Interviewer: An arginine juts from a helix of the bacterial CHP02436-containing protein, with a designed binder's leucine, isoleucine and glutamate gathered around it.

The target's sequence is: MSENLDYNEKYRLRTKRFAVAIILFYSKHCKQTEELRVIGKQLLRSGTSVAANFRAVTRGRSHAERFSKMCIVVEEIDETQFWLELIEEADMLDKSTFGDIKKETDELVKIFSASKANMKK

The 80-residue minibinder starts as: GKDDDDKELLKEILEDLADILADLLEDVIEEDDDEDGEEVKEIAKAAFEAFLEFLRDGADDDDDVLDKFIKAVKAMIKVV

This is the structural model for those sequences.
Amino acid sequence: MSENLDYNEKYRLRTKRFAVAIILFYSKHCKQTEELRVIGKQLLRSGTSVAANFRAVTRGRSHAERFSKMCIVVEEIDETQFWLELIEEADMLDKSTFGDIKKETDELVKIFSASKANMKK
Amino acid sequence: GKDDDDKELLKEILEDLADILADLLEDVIEEDDDEDGEEVKEIAKAAFEAFLEFLRDGADDDDDVLDKFIKAVKAMIKVV
Repeated sequence: MSENLDYNEKYRLRTKRFAVAIILFYSKHCKQTEELRVIGKQLLRSGTSVAANFRAVTRGRSHAERFSKMCIVVEEIDETQFWLELIEEADMLDKSTFGDIKKETDELVKIFSASKANMKK
Repeated sequence: GKDDDDKELLKEILEDLADILADLLEDVIEEDDDEDGEEVKEIAKAAFEAFLEFLRDGADDDDDVLDKFIKAVKAMIKVV
């Protein structure tokens, strides 16, 4: 019943929903051109990896293990942000196609960067 | 090489998708043991078995396998 348990469950669910949104975004929008398929697969990998690695944070057996996995989570959400920015800045998709996924990515970058900073090793 | 990089990318994607499916299955087991929960468990099991069969066989067409796996994920999500 600690803050870590509430935090872990909240972001396990949130990152799972984020991964689903990434999967749906790829499926619906990233098969239109060859450049979108290439970049979209990178986006798919990094975006789903956020959820997969946060799940590993919640299952870590030591502070060092949990911190190591949180570092990966931050790296993957940063990379996801990069791929989405690339798609937008190169005008590969209309701005309206992103819906909320860019905003959610930006928020998760801030959240997990702060979480990593708060996890002293 | 490039072919090795493409194969490694697909493997990483499928491993992450498998972890997401496993997490969805755990949620179903915890929340629901009525008839809807049994259907979701069967769908999740089928998706997991298809994924494992793909890893065992090595896909000839990376996009086709990925599409099949995404379709299985979509089906499981709709039940949950």

What surrounds that arginine?

Designer: That is target Arg45, one of several positive residues bordering a hydrophobic patch that includes Ile23, Tyr26 and Leu44. The binder covers the site with helices 1 and 3. Nothing here comes from an assay; structures and binding effects alike are predictions. Each binder mutant is compared with its parent, the best design so far.

Interviewer: On helix 3, Asp63 forms salt bridges with target Arg37 and Lys41, while Lys74 touches target Leu24 and hydrogen-bonds to Ser27. With D63N+K74R, would binding get stronger?

Designer: No, it is predicted to weaken, with no reliable placement on the target. Losing Asp63's charge may matter, but the mutations aren't separated.

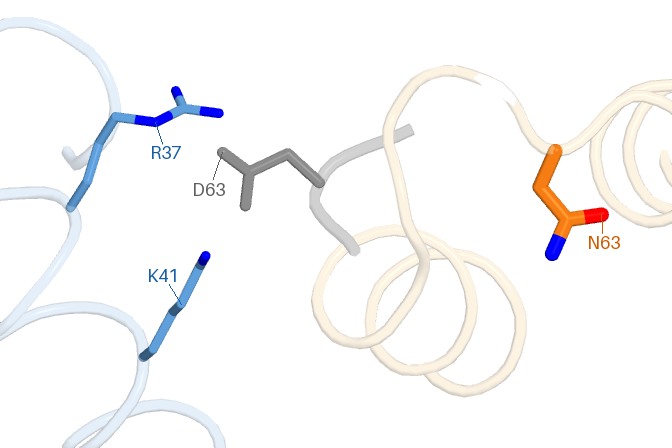
D63N overlaid on the parent's pose, with the old side chain gray, the new one orange, and target Arg37 and Lys41 blue. Throughout, dashed lines are the polar contacts of just the one model drawn; the text goes by what most predictions agree on, which may be fewer bonds.

Interviewer: Asp27, on helix 1, pairs with target Arg12 and Lys16. Gain, loss or no change from D27Q?

Designer: A predicted loss, and the docking becomes uncertain. Neutral glutamine cannot form those salt bridges, which probably explains it.

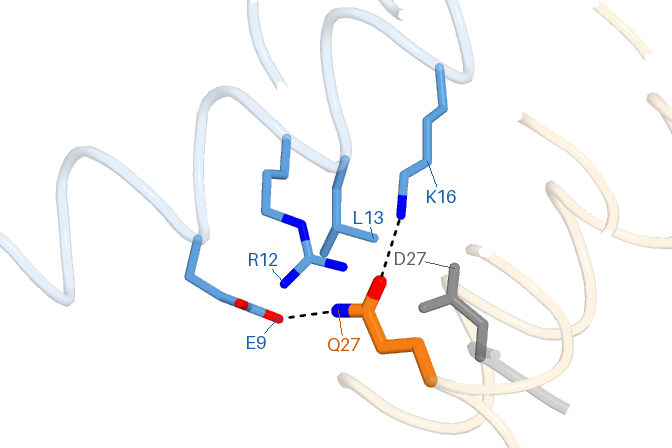
D27Q near target Arg12 and Lys16.

Interviewer: Binder Glu12 pairs with target Arg45, and binder Leu66 rests against target Tyr26 and Leu44. Tighter or looser after E12K+L66E?

Designer: Looser, in the model, with no settled arrangement. Lysine could repel Arg45, and glutamate could be costly to bury against hydrophobic neighbors.

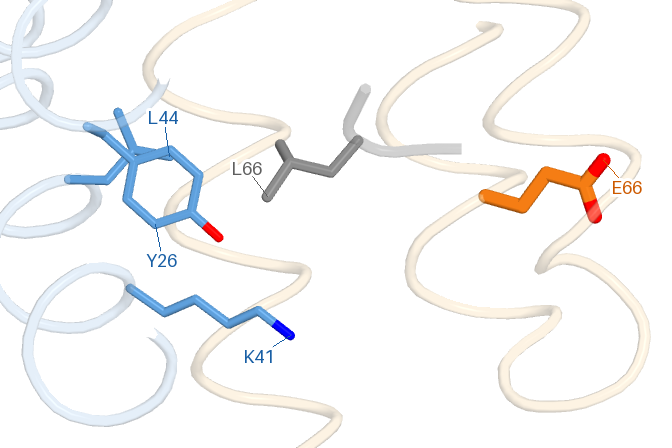
L66E on the parent's pose, beside target Tyr26, Lys41 and Leu44.

Interviewer: Asp23, on helix 1, makes salt bridges to target Arg12, Lys16 and Arg55. Would D23M strengthen the grip?

Designer: Yes, predicted binding strengthens greatly, and this becomes the parent. Met23 lies against Lys16 and Arg55, plausibly using the hydrocarbon stems beneath their charged tips. Elsewhere, binder Asp16 gains hydrogen bonds to target Thr48 and Ser49, though some contacts go, including binder Asp27's bridge to Arg12.

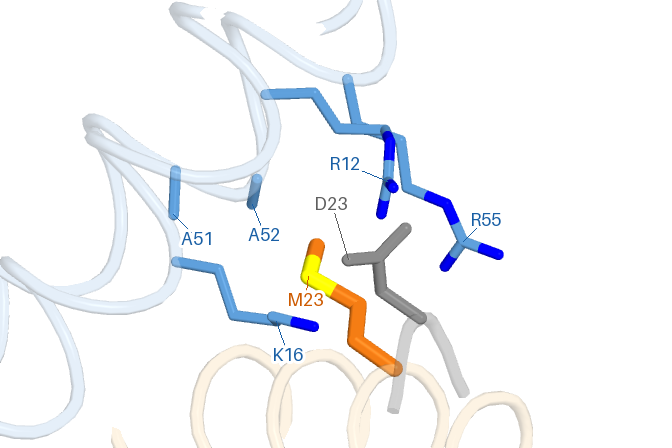
D23M among target Arg12, Lys16 and Arg55.

Interviewer: Glu30, further along helix 1, has no lasting target contact. Is E30K a stronger binder than the parent, or a weaker one?

Designer: A weaker one, by prediction. Lys30 finds no partner either, and packing shifts, with binder Met23 leaving target Lys16. Added positive charge may suit this basic site poorly.

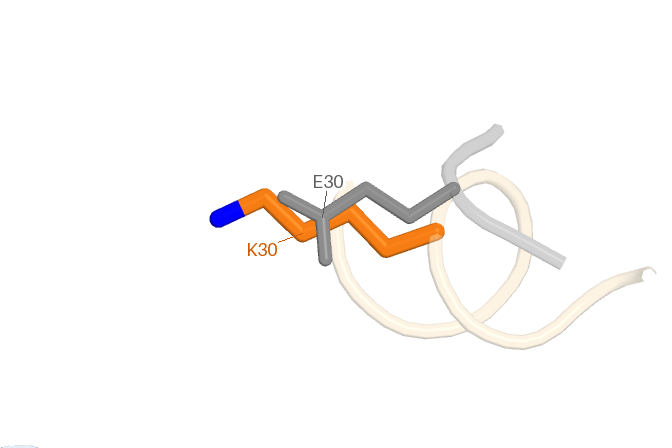
E30K, with no target residue close enough to draw.

Interviewer: Asp60 sits in a binder loop, without a steady target partner. Is binding preserved in D60M?

Designer: No, computed binding falls sharply, and the binder's position becomes unclear. Direct contacts don't explain this.

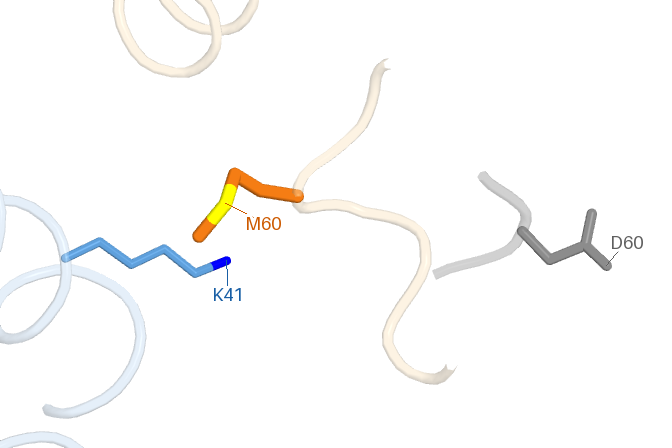
D60M on the parent's pose, near target Lys41.

Interviewer: Leu9, on helix 1, leans on target Gln42 and Arg45. If the binder carried L9F, would binding get stronger?

Designer: No, it is expected to weaken greatly. Phe9 holds no steady contact, and binder Ile13 loses target Lys41 and Leu44. The ring may fit poorly and unsettle its neighbors.

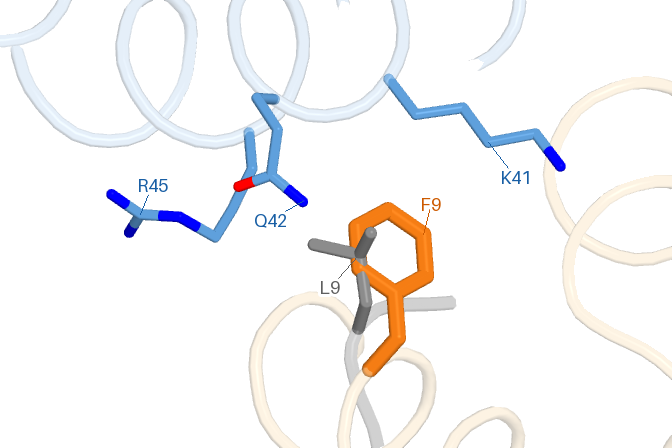
L9F beside target Lys41, Gln42 and Arg45.

Interviewer: And L9E, replacing that same leucine: gain, loss or no change?

Designer: A large predicted loss. Glu9 hydrogen-bonds to target Gln42, but leucine's packing disappears, as do hydrogen bonds from binder Asp16. Both replacements suggest that leucine's shape and nonpolar surface matter.

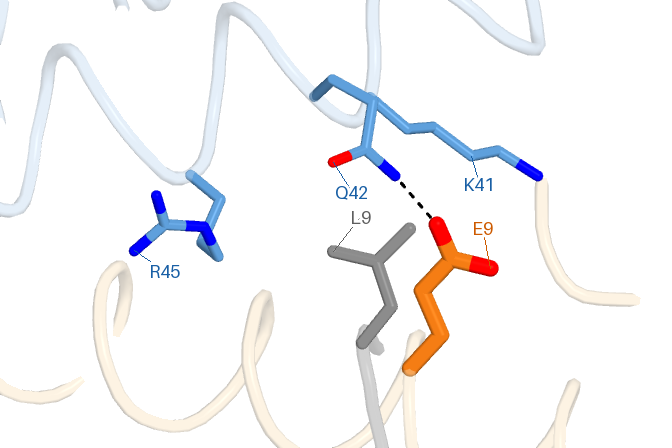
L9E beside target Lys41, Gln42 and Arg45.

Interviewer: Binder Asp16 hydrogen-bonds to target Thr48 and Ser49, while Ile70, on helix 3, touches target Ile23 and Tyr26. Tighter or looser after D16E+I70V?

Designer: Much looser, the model says, with no dependable docking. Glutamate may overshoot the hydrogen-bond partners, and valine may leave a gap. Either could be responsible.

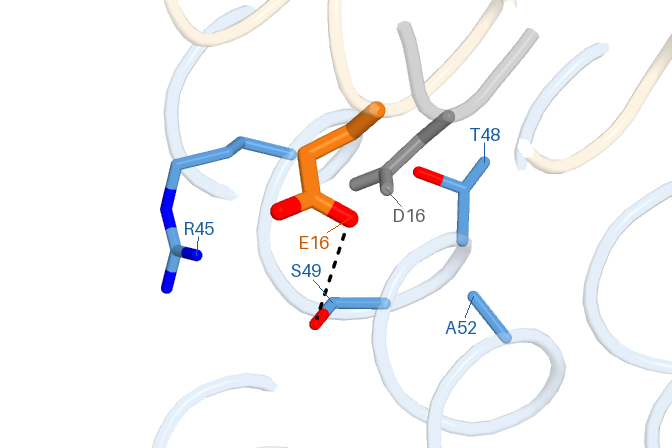
D16E near target Thr48 and Ser49.

Interviewer: Binder Met23 lies along target Lys16 and Arg55. Would M23F strengthen the grip?

Designer: No, the predicted grip is far weaker. Phe23 touches the same residues, so contacts alone give no explanation. Perhaps flexible methionine follows their stems better than a rigid ring.

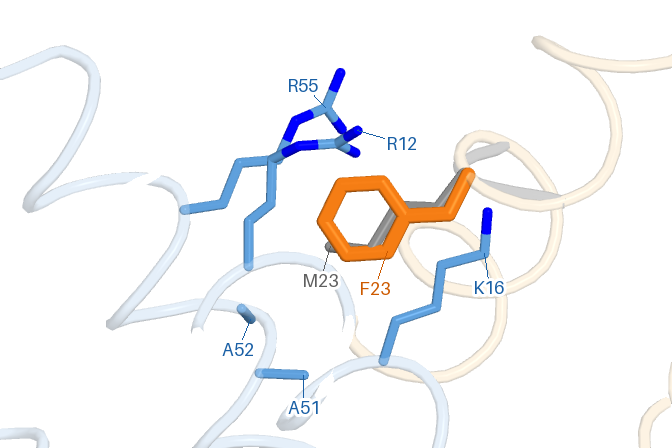
M23F near target Lys16 and Arg55.

Interviewer: Binder Leu24, on helix 1, only grazes target Lys16. Does L24N make a stronger binder or a weaker one?

Designer: A much weaker one in the prediction, with no clear placement. So slight a contact hardly explains that; asparagine may destabilize the helix or the binder's own packing.

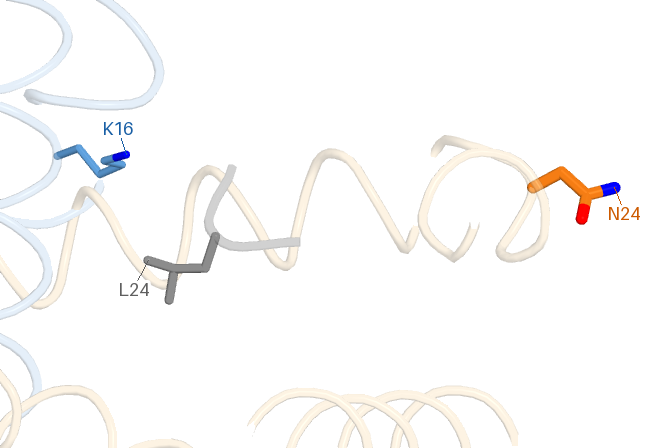
L24N on the parent's pose, near target Lys16.

Interviewer: Binder Ile13 nestles against target Lys41, Leu44 and Arg45, and binder Asp63 pairs with target Arg37 and Lys41. Does I13F+D63K preserve binding?

Designer: No, modelled binding is greatly reduced, and the complex is poorly defined. Crowding by phenylalanine and repulsion from the new lysine are both plausible.

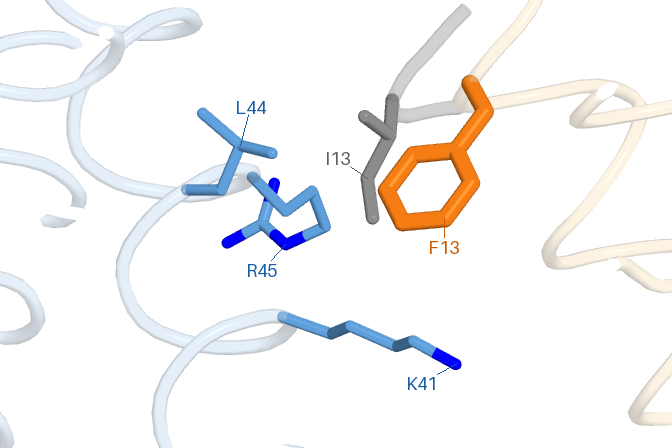
I13F on the parent's pose, among target Lys41, Leu44 and Arg45.

Interviewer: Lys2, at the start of helix 1, has no stable target contact, while binder Lys74 meets target Leu24 and Ser27. With K2P+K74I, would binding get stronger?

Designer: Yes, it is predicted to, and both mutations join D23M in the parent. Pro2 engages nothing steadily on the target, and Ile74 keeps the Leu24 contact without the Ser27 hydrogen bond. Binder Ile20, Met23 and Asp63 gain packing. Isoleucine may suit that hydrophobic neighbor, but neither mutation can be credited alone.

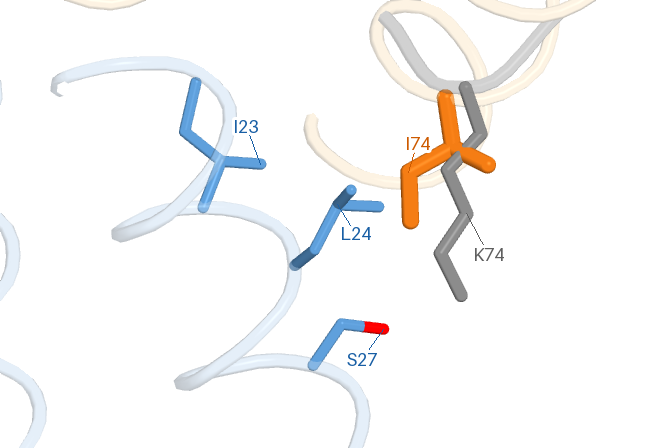
K74I beside target Ile23, Leu24 and Ser27.

Interviewer: Binder Glu12 both rests on target Arg45 and forms a salt bridge with it. Gain, loss or no change from E12D?

Designer: Essentially no predicted change, so the parent stays. Asp12 keeps the packing without the bridge, suggesting that this bridge is dispensable.

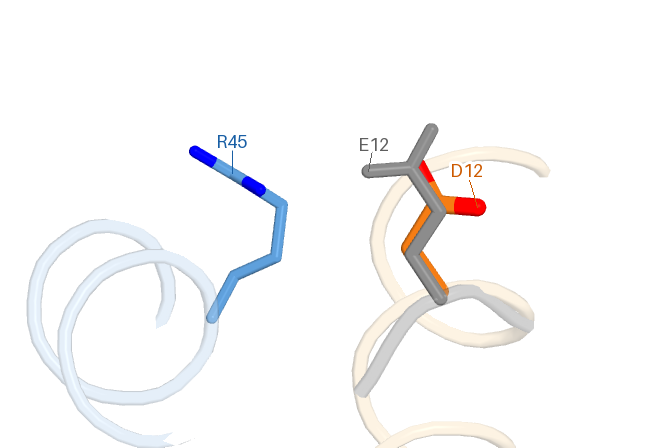
E12D beside target Arg45.

Interviewer: On helix 3, Asp63 pairs with target Arg37 and Lys41, and Asp67 with target Lys31 and Arg37. Tighter or looser after D63Q+D67Y?

Designer: Far looser, as computed, with no trustworthy pose. Removing both charges probably deprives that positive cluster of its partners.

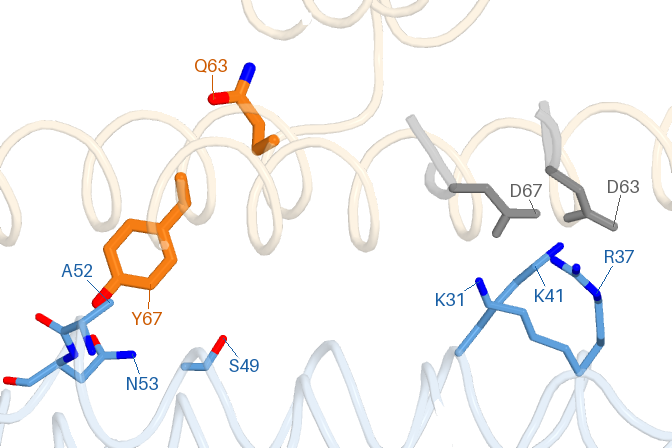
D63Q+D67Y on the parent's pose, with target residues including Lys31, Arg37 and Lys41.

Interviewer: Glu26, on helix 1, pairs with target Arg55. The binder's own Lys41, on helix 2, has no regular target partner. Would E26Q+K41E strengthen the grip?

Designer: Yes, predicted binding strengthens, and both are carried forward. Neither new residue holds a target contact, and binder Ile20 and Met23 lose some packing, so the contacts don't account for the gain.

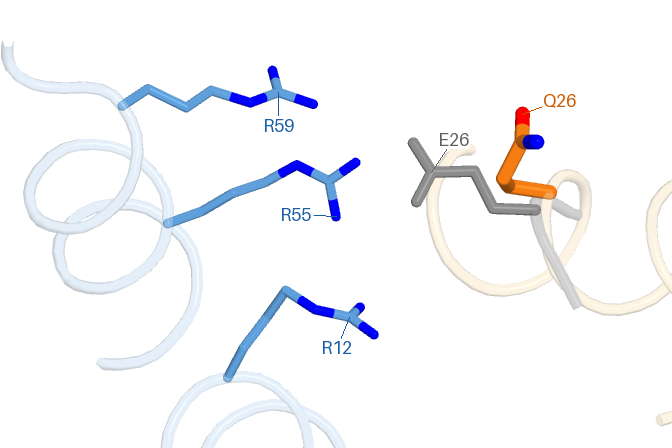
E26Q near target Arg12, Arg55 and Arg59.

Interviewer: Binder Asp63 and Asp67 still engage the target's Lys31, Arg37 and Lys41 cluster. Is D63L+D67Y stronger than this parent, or weaker?

Designer: Far weaker, by prediction, and its position is unresolved. Hydrophobic bulk apparently cannot replace the acidic pair.

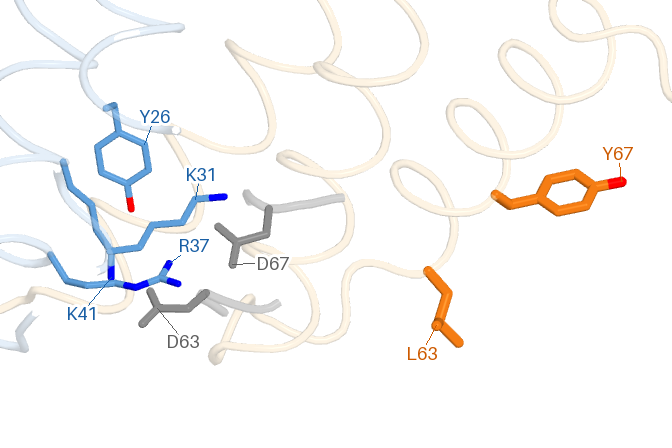
D63L+D67Y on the parent's pose, near target Tyr26, Lys31, Arg37 and Lys41.

Interviewer: Binder Glu12 meets target Arg45, and binder Asp16 hydrogen-bonds to target Thr48 and Ser49. Is binding preserved in E12M+D16E?

Designer: No, expected binding drops steeply, with no convincing complex. Both mutants containing D16E fare badly, which casts suspicion on the longer side chain, though neither isolates it.

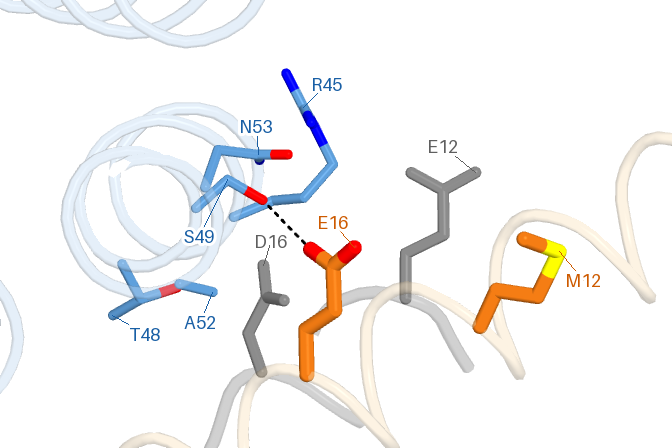
E12M+D16E near target Arg45, Thr48 and Ser49.

Interviewer: Which design comes out best overall?

Designer: The one carrying K2P+D23M+E26Q+K41E+K74I. It has a confidently modelled interface and is predicted to bind far better than the start.

Its sequence is: GPDDDDKELLKEILEDLADILAMLLQDVIEEDDDEDGEEVEEIAKAAFEAFLEFLRDGADDDDDVLDKFIKAVIAMIKVV

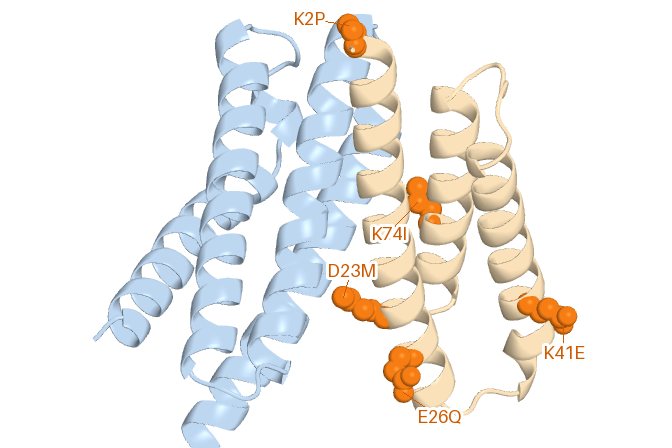
The final complex, with the target pale blue, the binder pale orange, and side chains changed from the start as orange spheres.

Interviewer: So what does this target want from a binder?

Designer: On helix 1, the predictions favor leucine at 9 against target Gln42 and Arg45, and flexible, nonpolar methionine at 23 along target Lys16 and Arg55. They also favor keeping Asp27 opposite Lys16, the binder's own Leu24, and probably short Asp16 for hydrogen bonds to target Thr48 and Ser49. Position 12 accepts either acid.

In the modelled center, binder Ile13, Leu17, Ile20, Leu66, Ile70, Val73, Ile74 and Ile77 cover the hydrophobic patch with aliphatic side chains, though their individual contributions aren't isolated. At the rim, the favored designs keep Asp63 and Asp67 facing target Lys31, Arg37 and Lys41.

The predictions argue against phenylalanine at binder positions 9 or 23, polar replacements for the leucines at 9 or 24, and stripping the acidic pair from helix 3. Even binder Glu30 and Asp60, which lack steady contacts, appear worth keeping.